A nanobody against ACP phosphodiesterase

The target, a gammaproteobacterial ACP phosphodiesterase: MNYLAHIALAGASPEHRVGGLLGDFVRGPLSGQLPIAIETGITAHRKLDAFVDQQPEIQLFLRRFEKPMRRYAGIVADVVYDHLLAREWTQYYKQPLEEFCLEFYGQLAVYGDTLPPRAQYFLEHAPKIGWLESYSNADNLPLILQRIGQRFRQPVALQDALPIVAQHQEAINSEFHQLYPRLQTFVHSALQEIELN

The starting nanobody: QVQLVEYGGGSVQAGGYLRLSCVASGSISNIFYNGWYRQAPGKERELVASITINGRTYYADSVKGRFTISRDNAKNTVYLQMNSLKPEDTAVYYCAAVLKRDRWKVYWGQGTQVTVSS

Here is the predicted structure of the unmutated complex.
């Protein structure tokens, strides 16, 4: 899962949502240097990633690709899943996607001075260009994947995975619709369990 | 520039009530998000309640059902009604305002002490 899904799955708590984003930027053991509810959100992000890796839907997605692309198909899945979430947002949430994103940017801003540098960069740029919202438009996916692939030490043309995704579009859509509610239940339970500990 | 001033702190017995207010002055037309935060001695600052420009509210589980956040746009004021106060609500309470701009400017008040005795 990518940024949008991690934020949305964190639920209504502003601090859990911030933790949902920060899970991509904070590495290593959590030391209590962030507010406890933010660290709860980071822990839930990590548990979610591990849970998704074990789900049948991700396994079906991965096996559609041949080597060498299969090695990177998890990254492609993360981007495609955020696209499907954004495109079909109203099937999962009453609040419009644009309002949800603006609300999150304001919630994130409260922590601006204490955010890691990469999260500060996100706050500075994502609202201006509508980064989270742009996932709803399939025309943006080639550029998103191209930019991710260019960051590798040996660049990979991840956008070349998109014809395979398009070939299996109906199956992938069905898999996401089955998977996402299960992720909502999982993260809700994980957040409660972390807070009890 | 925006300045925030908290009012309404004080001492009260357990079971009592207080109403905090946060009065904003200055260039306030873009206040998108208001929050009440609290910090007890030796603890990290925590979110208590928040309200967005569209009126959407959030409450921490520890205060849900006892505290109510509200905003009066005509007075540029955000309130926190605190009912059924407990000793564990003792803290310095801070208000925050987030303005919607390219960089999402954040302003904090100086804080007001709330003390709840048994």
């Amino acid at each position: 899962m990518n940024y949008l899904a991690h934020i949305a799955l964190a639920g209504a708590s502003p601090e859990h949502r911030v933790g949902g984003l920060l899970g991509d930027f904070v590495r290593g053991p959590l030391s209590g240097q962030l507010p406890i509810a933010i660290e709860t959100g980071i822990t839930a992000h990590r548990k979610l990633d591990a849970f998704v890796d074990q789900q049948p839907e991700i396994q079906l997605f991965l096996r559609r690709f041949e080597k060498p692309m299969r090695r990177y198909a998890g990254i492609v899945a993360d981007v495609v899943y955020d696209h499907l979430l954004a495109r079909e947002w109203t099937q999962y949430y009453k609040q419009p996607l644009e309002e949800f994103c603006l609300e999150f940017y304001g919630q994130l801003a409260v922590y601006g001075d204490t955010l890691p540098p990469r999260a500060q960069y996100f706050l500075e740029h994502a609202p201006k260009i509508g980064w989270l919202e742009s996932y709803s438009n399939a025309d943006n996916l080639p550029l998103i994947l191209q930019r991710i692939g260019q960051r590798f030490r040996q660049p990979v043309a991840l956008q070349d995975a998109l014809p395979i995704v398009a070939q299996h579009q109906e199956a992938i859509n069905s898999e996401f619709h089955q998977l996402y509610p299960r992720l909502q239940t999982f993260v809700h339970s994980a957040l409660q369990e972390i807070e009890l500990n | 520039q925006v300045q925030l001033v908290e009012y309404g702190g004080g001492s009260v017995q357990a079971g009592g009530y207080l109403r905090l207010s946060c009065v904003a002055s200055g260039s306030i037309s873009n206040i998108f998000y208001n929050g009440w935060y609290r910090q007890a001695p030796g603890k990290e600052r925590e979110l208590v309640a928040s309200i967005t420009i569209n009126g959407r509210t959030y409450y921490a589980d520890s205060v849900k059902g006892r505290f109510t956040i509200s905003r009066d746009n005509a007075k540029n004021t955000v309130y926190l009604q605190m009912n059924s106060l407990k000793p564990e609500d003792t803290a310095v309470y801070y208000c925050a305002a987030v303005l919607k701009r390219d960089r999402w400017k954040v302003y904090w008040g100086q804080g007001t002490q709330v003390t709840v005795s048994s």

We number each chain sequentially, without an antibody numbering scheme. The site was mostly helical, running along target Glu99 to Val110 and flanked by Ala12 to Pro14, Gln95 and Leu123 to Lys128. Every structure and outcome here was computed, and none was measured. Each round made substitutions in the best nanobody so far, the current lead.

1. We began with Tyr33Gln in CDR1 and Val106Phe in CDR3. The tyrosine had rested against target Gln107 and Val110, the valine against Ala109 and Val110. In summary, this was a large predicted setback. No reliable binding arrangement emerged; losing a ring, crowding the helix, or both could have been responsible.

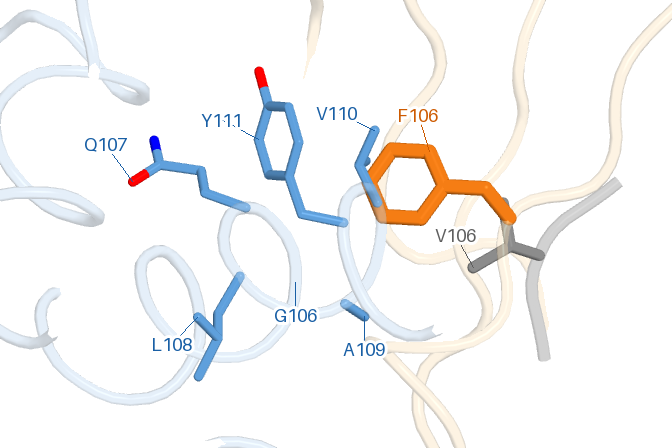
Val106Phe overlaid on the earlier pose near target Ala109 and Val110, with the old side chain gray, the new orange and target residues blue. Here and below, any dashes link polar atoms that lie close in one sampled model; the text counts only contacts that most of the models share.

2. Next came Phe32Tyr in CDR1 and Thr52Arg in CDR2. Both original residues touched target Glu103, and the phenylalanine also met Leu102. The pair deserved a look because it severely impaired predicted binding. The nanobody could not be placed with confidence, perhaps because a larger side chain did not fit.

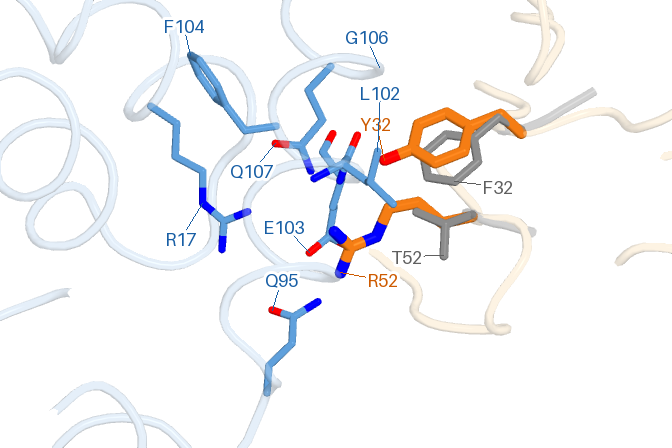
Phe32Tyr and Thr52Arg overlaid on the earlier pose near target Leu102 and Glu103.

3. Tyr33Ser, on its own, removed the ring lying against target Gln107 and Val110. This binder was predicted to stick far worse than the current lead. Its placement was uncertain, suggesting that a small polar side chain could not replace the ring's broad packing surface.

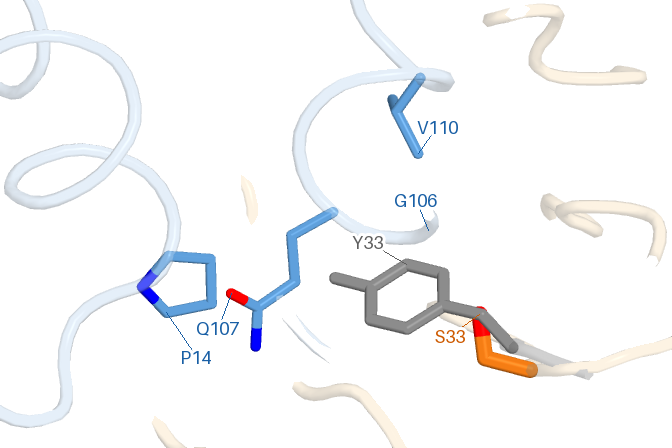
Tyr33Ser overlaid on the earlier pose near target Gln107 and Val110.

4. Tyr58Val in CDR2 came with Val106Leu. The tyrosine had covered target Ala12, Ser13 and Pro14, and the valine Ala109 and Val110. Carrying both, the binder was greatly impaired in modelled binding. Again there was no dependable structure, and either the lost ring or the added bulk might have been the cause.

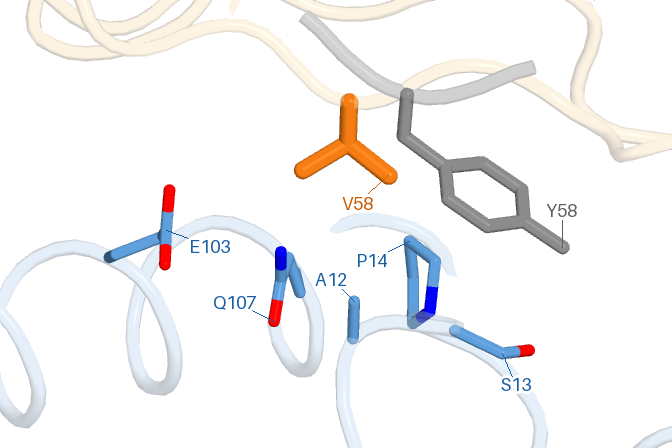
Tyr58Val beside target Ala12, Ser13 and Pro14.

5. Asn54Arg changed a CDR2 residue that grazed target Glu99, while Trp104Phe changed a CDR3 ring touching Leu102, Tyr105, Gly106 and Pro127. The variant was expected to be better able to bind, and became the current lead. Arg54 formed a salt bridge with target Glu99, and Phe104 kept the tryptophan's partners except Gly106. Charge pairing or a better-fitting ring could have explained the gain.

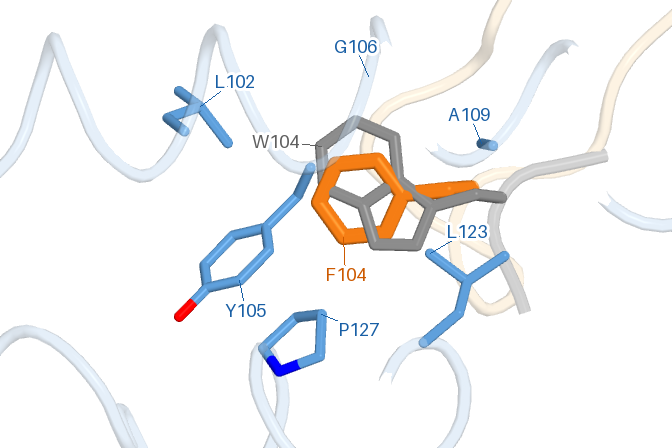
Trp104Phe among target Leu102, Tyr105, Gly106 and Pro127.

6. Val98Thr and Val106Ala both lay in CDR3. Val98 had only brushed target Gly106, Ala109 and Val110, while Val106 pressed on the last two. The verdict was a predicted improvement, and we kept both. Thr98 settled against target Gly106, Ala106 retained Val110, and nanobody Arg103 gained a salt bridge to target Glu124. A smaller neighbor and a polar threonine may have helped the loop seat against the helix.

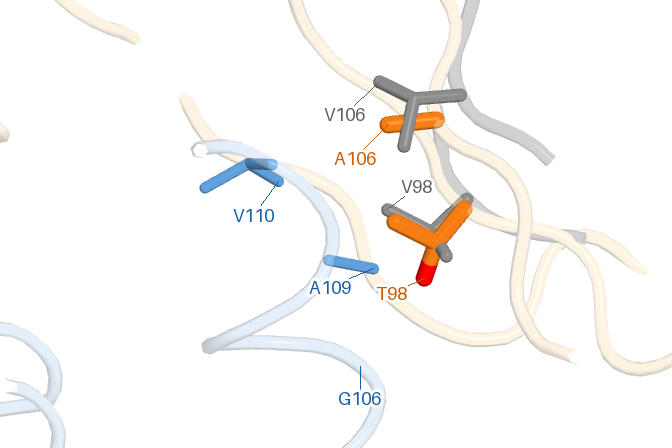
Val98Thr and Val106Ala facing target Gly106, Ala109 and Val110.

7. Arg54Tyr replaced the arginine paired with target Glu99. It merited attention because it improved predicted binding, giving a new current lead. The ring lay across target Glu99 and Glu103, while nanobody Thr52 and Arg56 gained hydrogen bonds to target Glu103 and Gln95, respectively. Nanobody Arg103 lost its salt bridge. Packing at position 54 apparently mattered more than charge.

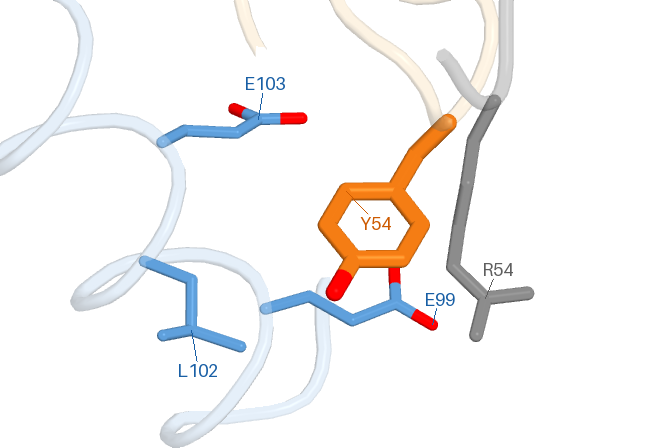
Arg54Tyr beside target Glu99, Leu102 and Glu103.

8. Arg56Lys and Tyr58Leu were both in CDR2. The arginine had hydrogen-bonded to target Gln95 and salt-bridged Glu103; the tyrosine spanned Ala12 to Pro14. The variant was computed to hold on far worse than the current lead. Lys56 kept the salt bridge but not the hydrogen bond, Leu58 reached only target Pro14, and nanobody Thr52 lost its hydrogen bond. Thinner coverage may have loosened the loop.

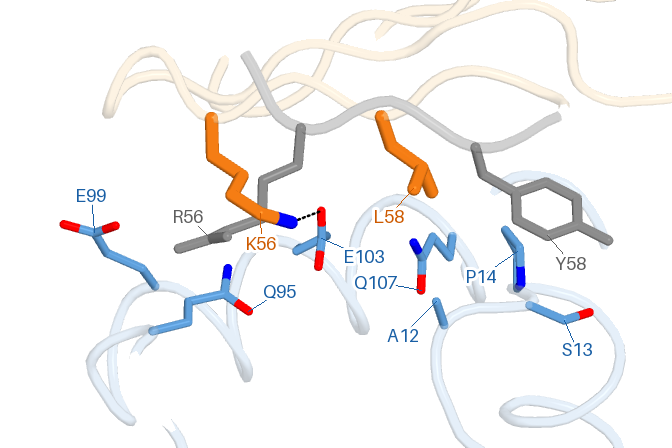
Arg56Lys and Tyr58Leu near target Gln95, Glu103 and Pro14.

9. Tyr58Phe removed just the hydroxyl from the ring over target Ala12 to Pro14. With it, the binder was essentially unchanged in predicted binding, and we retained tyrosine. Phenylalanine made the same contacts, so the ring seemed to be what counted.

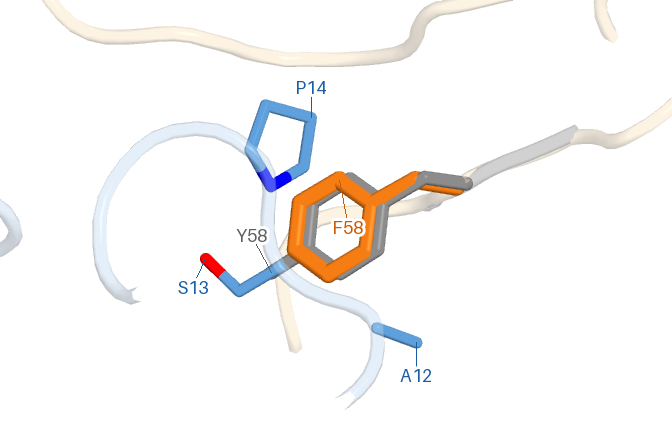
Tyr58Phe against target Ala12, Ser13 and Pro14.

10. Arg56Asn was paired with Thr98Phe. The arginine had engaged target Gln95 and Glu103; in the current lead, the threonine hydrogen-bonded to the backbone of target Gly106 and touched Ala109 and Val110. The pair was expected to leave the binder much less able to bind. No trustworthy arrangement appeared. Phenylalanine could not supply that bond and may have been too large, though it was not tested alone.

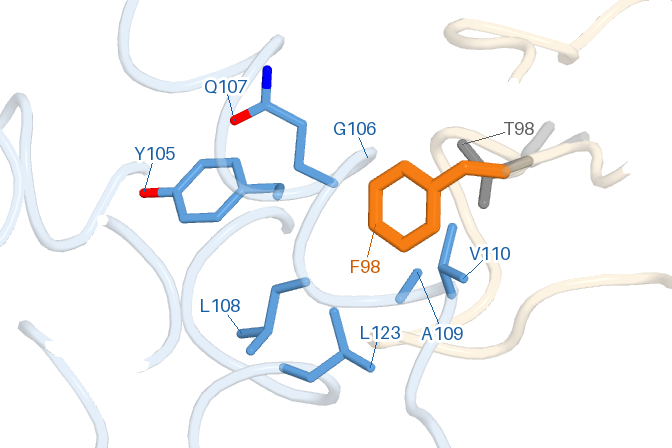
Thr98Phe overlaid on the earlier pose near target Gly106, Ala109 and Val110.

11. Tyr54Asn and Arg56Lys replaced the ring on target Glu99 and Glu103 and the arginine linking Gln95 with Glu103. The result was a large predicted setback. Asn54 scarcely reached target Glu99. Lys56 kept the polar links but approached the like-charged target Arg17, and nanobody Thr52 lost its hydrogen bond. Lost packing and repulsion were both plausible causes.

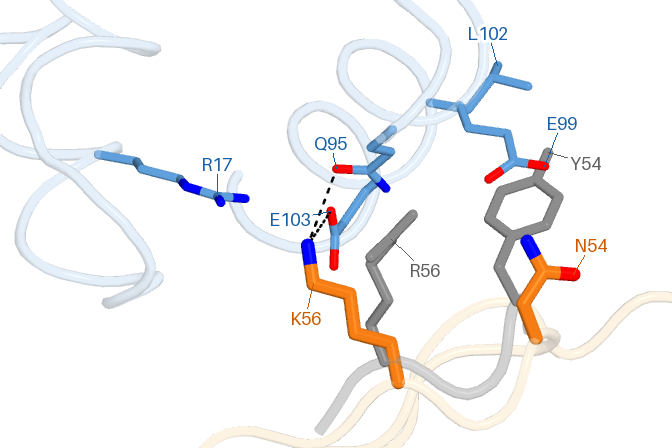
Tyr54Asn and Arg56Lys near target Arg17, Gln95, Glu99 and Glu103.

12. Phe32Val shrank a residue touching target Leu102, and Arg56Asn shortened the one linking Gln95 with Glu103. The combination was notable for improving modelled binding, and became the current lead. Val32 still met target Leu102, Asn56 hydrogen-bonded to Glu103, and nanobody Tyr33 gained target Pro14. Less bulk may have allowed a closer fit, and the salt bridge appeared dispensable.

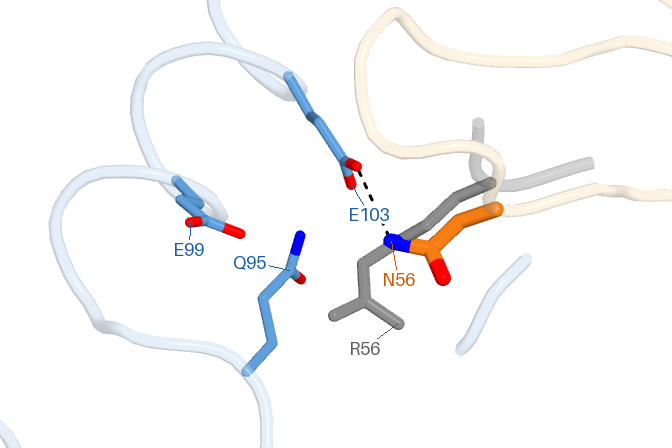
Arg56Asn near target Gln95, Glu99 and Glu103.

13. Tyr54Asn returned, now with Asn56Phe. The tyrosine had covered target Glu99, Leu102 and Glu103, and Asn56 had hydrogen-bonded to Glu103. This binder was predicted to grip far less well than the current lead. Asn54 hydrogen-bonded to target Glu99 and Phe56 lay on Gln95 and Glu99, but neither reached Glu103, which also lost its bond to nanobody Thr52. Abandoning that glutamate was probably costly.

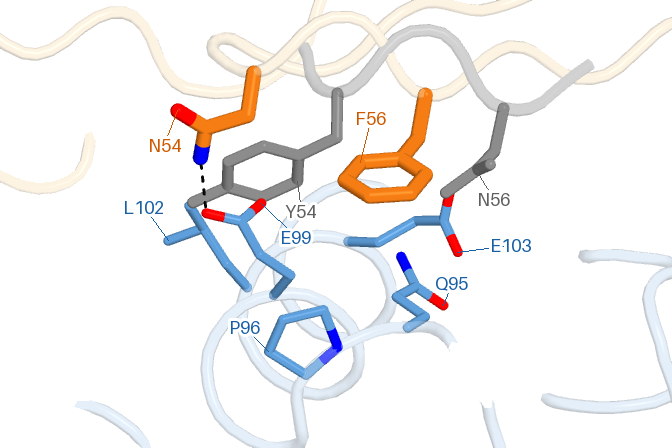
Tyr54Asn and Asn56Phe near target Gln95, Glu99 and Glu103.

14. Asn56Lys replaced a hydrogen-bond partner of target Glu103. Arg103Asn replaced a CDR3 arginine that, in the current lead, salt-bridged target Glu124 but sat near the positive Lys128. Carrying both, the binder was about unchanged in computed binding, and neither was kept. Lys56 simply leaned on target Glu103, while Asn103 skimmed Leu123, Glu124 and Lys128. Lysine at 56 thus seemed tolerable in this setting.

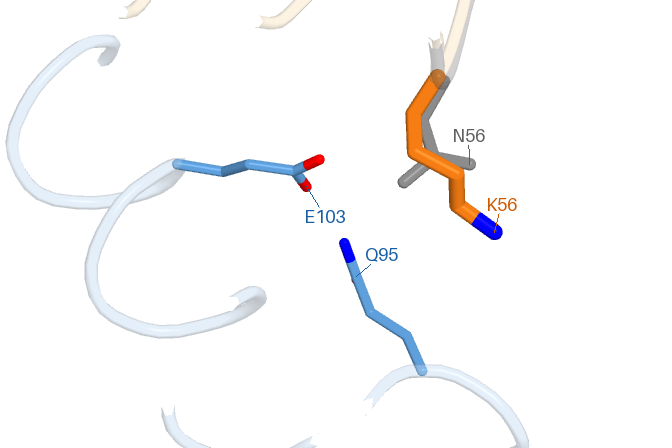
Asn56Lys beside target Gln95 and Glu103.

15. Arg103Thr alone removed the charge between target Glu124 and Lys128. The variant was expected to be about as able to bind, so the current lead stood. Threonine made no lasting contact; perhaps the arginine's attraction and repulsion had roughly cancelled.

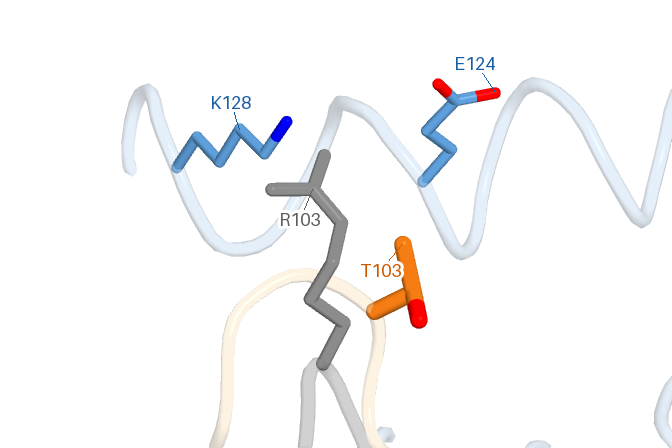
Arg103Thr near target Glu124 and Lys128.

16. Asn56Arg accompanied Arg103Thr, altering the hydrogen bond to target Glu103 and the salt bridge to Glu124. In sum, the predicted change was neutral, and neither was adopted. Arg56 regained target Gln95 and its salt bridge with Glu103, and Thr103 touched Glu124. Set beside round 15, this suggested that arginine and asparagine served similarly at 56.

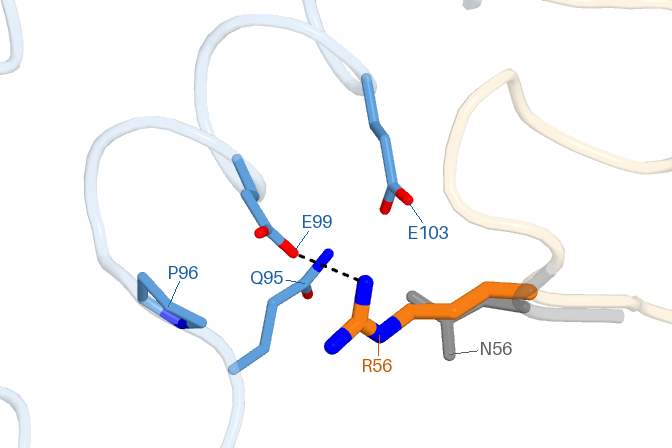
Asn56Arg near target Gln95, Glu99 and Glu103.

The best design overall came from round 12 and carried Phe32Val, Asn54Tyr, Arg56Asn, Val98Thr, Trp104Phe and Val106Ala. It had a confidently modelled interface and was predicted to bind far better than the start.

Its sequence: QVQLVEYGGGSVQAGGYLRLSCVASGSISNIVYNGWYRQAPGKERELVASITIYGNTYYADSVKGRFTISRDNAKNTVYLQMNSLKPEDTAVYYCAATLKRDRFKAYWGQGTQVTVSS

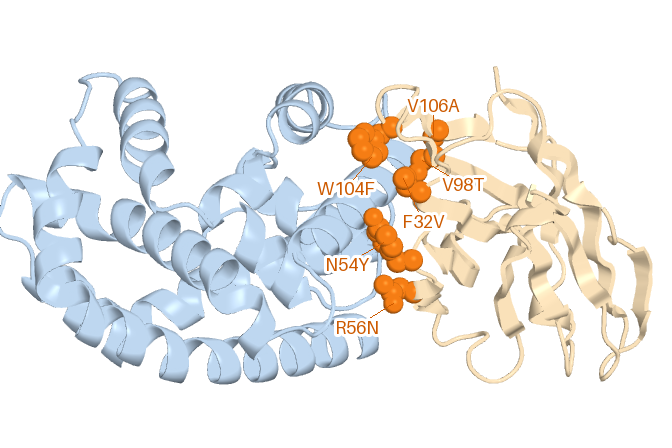
The final complex, with the target pale blue, the nanobody pale orange and side chains differing from the start as orange spheres.

So what did this target want? The predictions favored rings at four nanobody positions: Tyr33 against target Gln107 and Val110, Tyr54 across Glu99 to Glu103, tyrosine or phenylalanine at 58 over Ala12 to Pro14, and Phe104 between Leu102 and Pro127. They favored polar partners for target Glu103, namely nanobody Thr52 and asparagine or arginine at 56. Compact Val32, Thr98 and Ala106 suited the helix face, although each arrived in a pair. Charge at nanobody position 103 appeared optional.

The predictions argued against shrinking Tyr33 and, less directly because those substitutions came in pairs, against losing the rings at nanobody positions 54 and 58 or enlarging 32, 52, 98 and 106. Overall, they favored close packing and hydrogen bonds over additional salt bridges.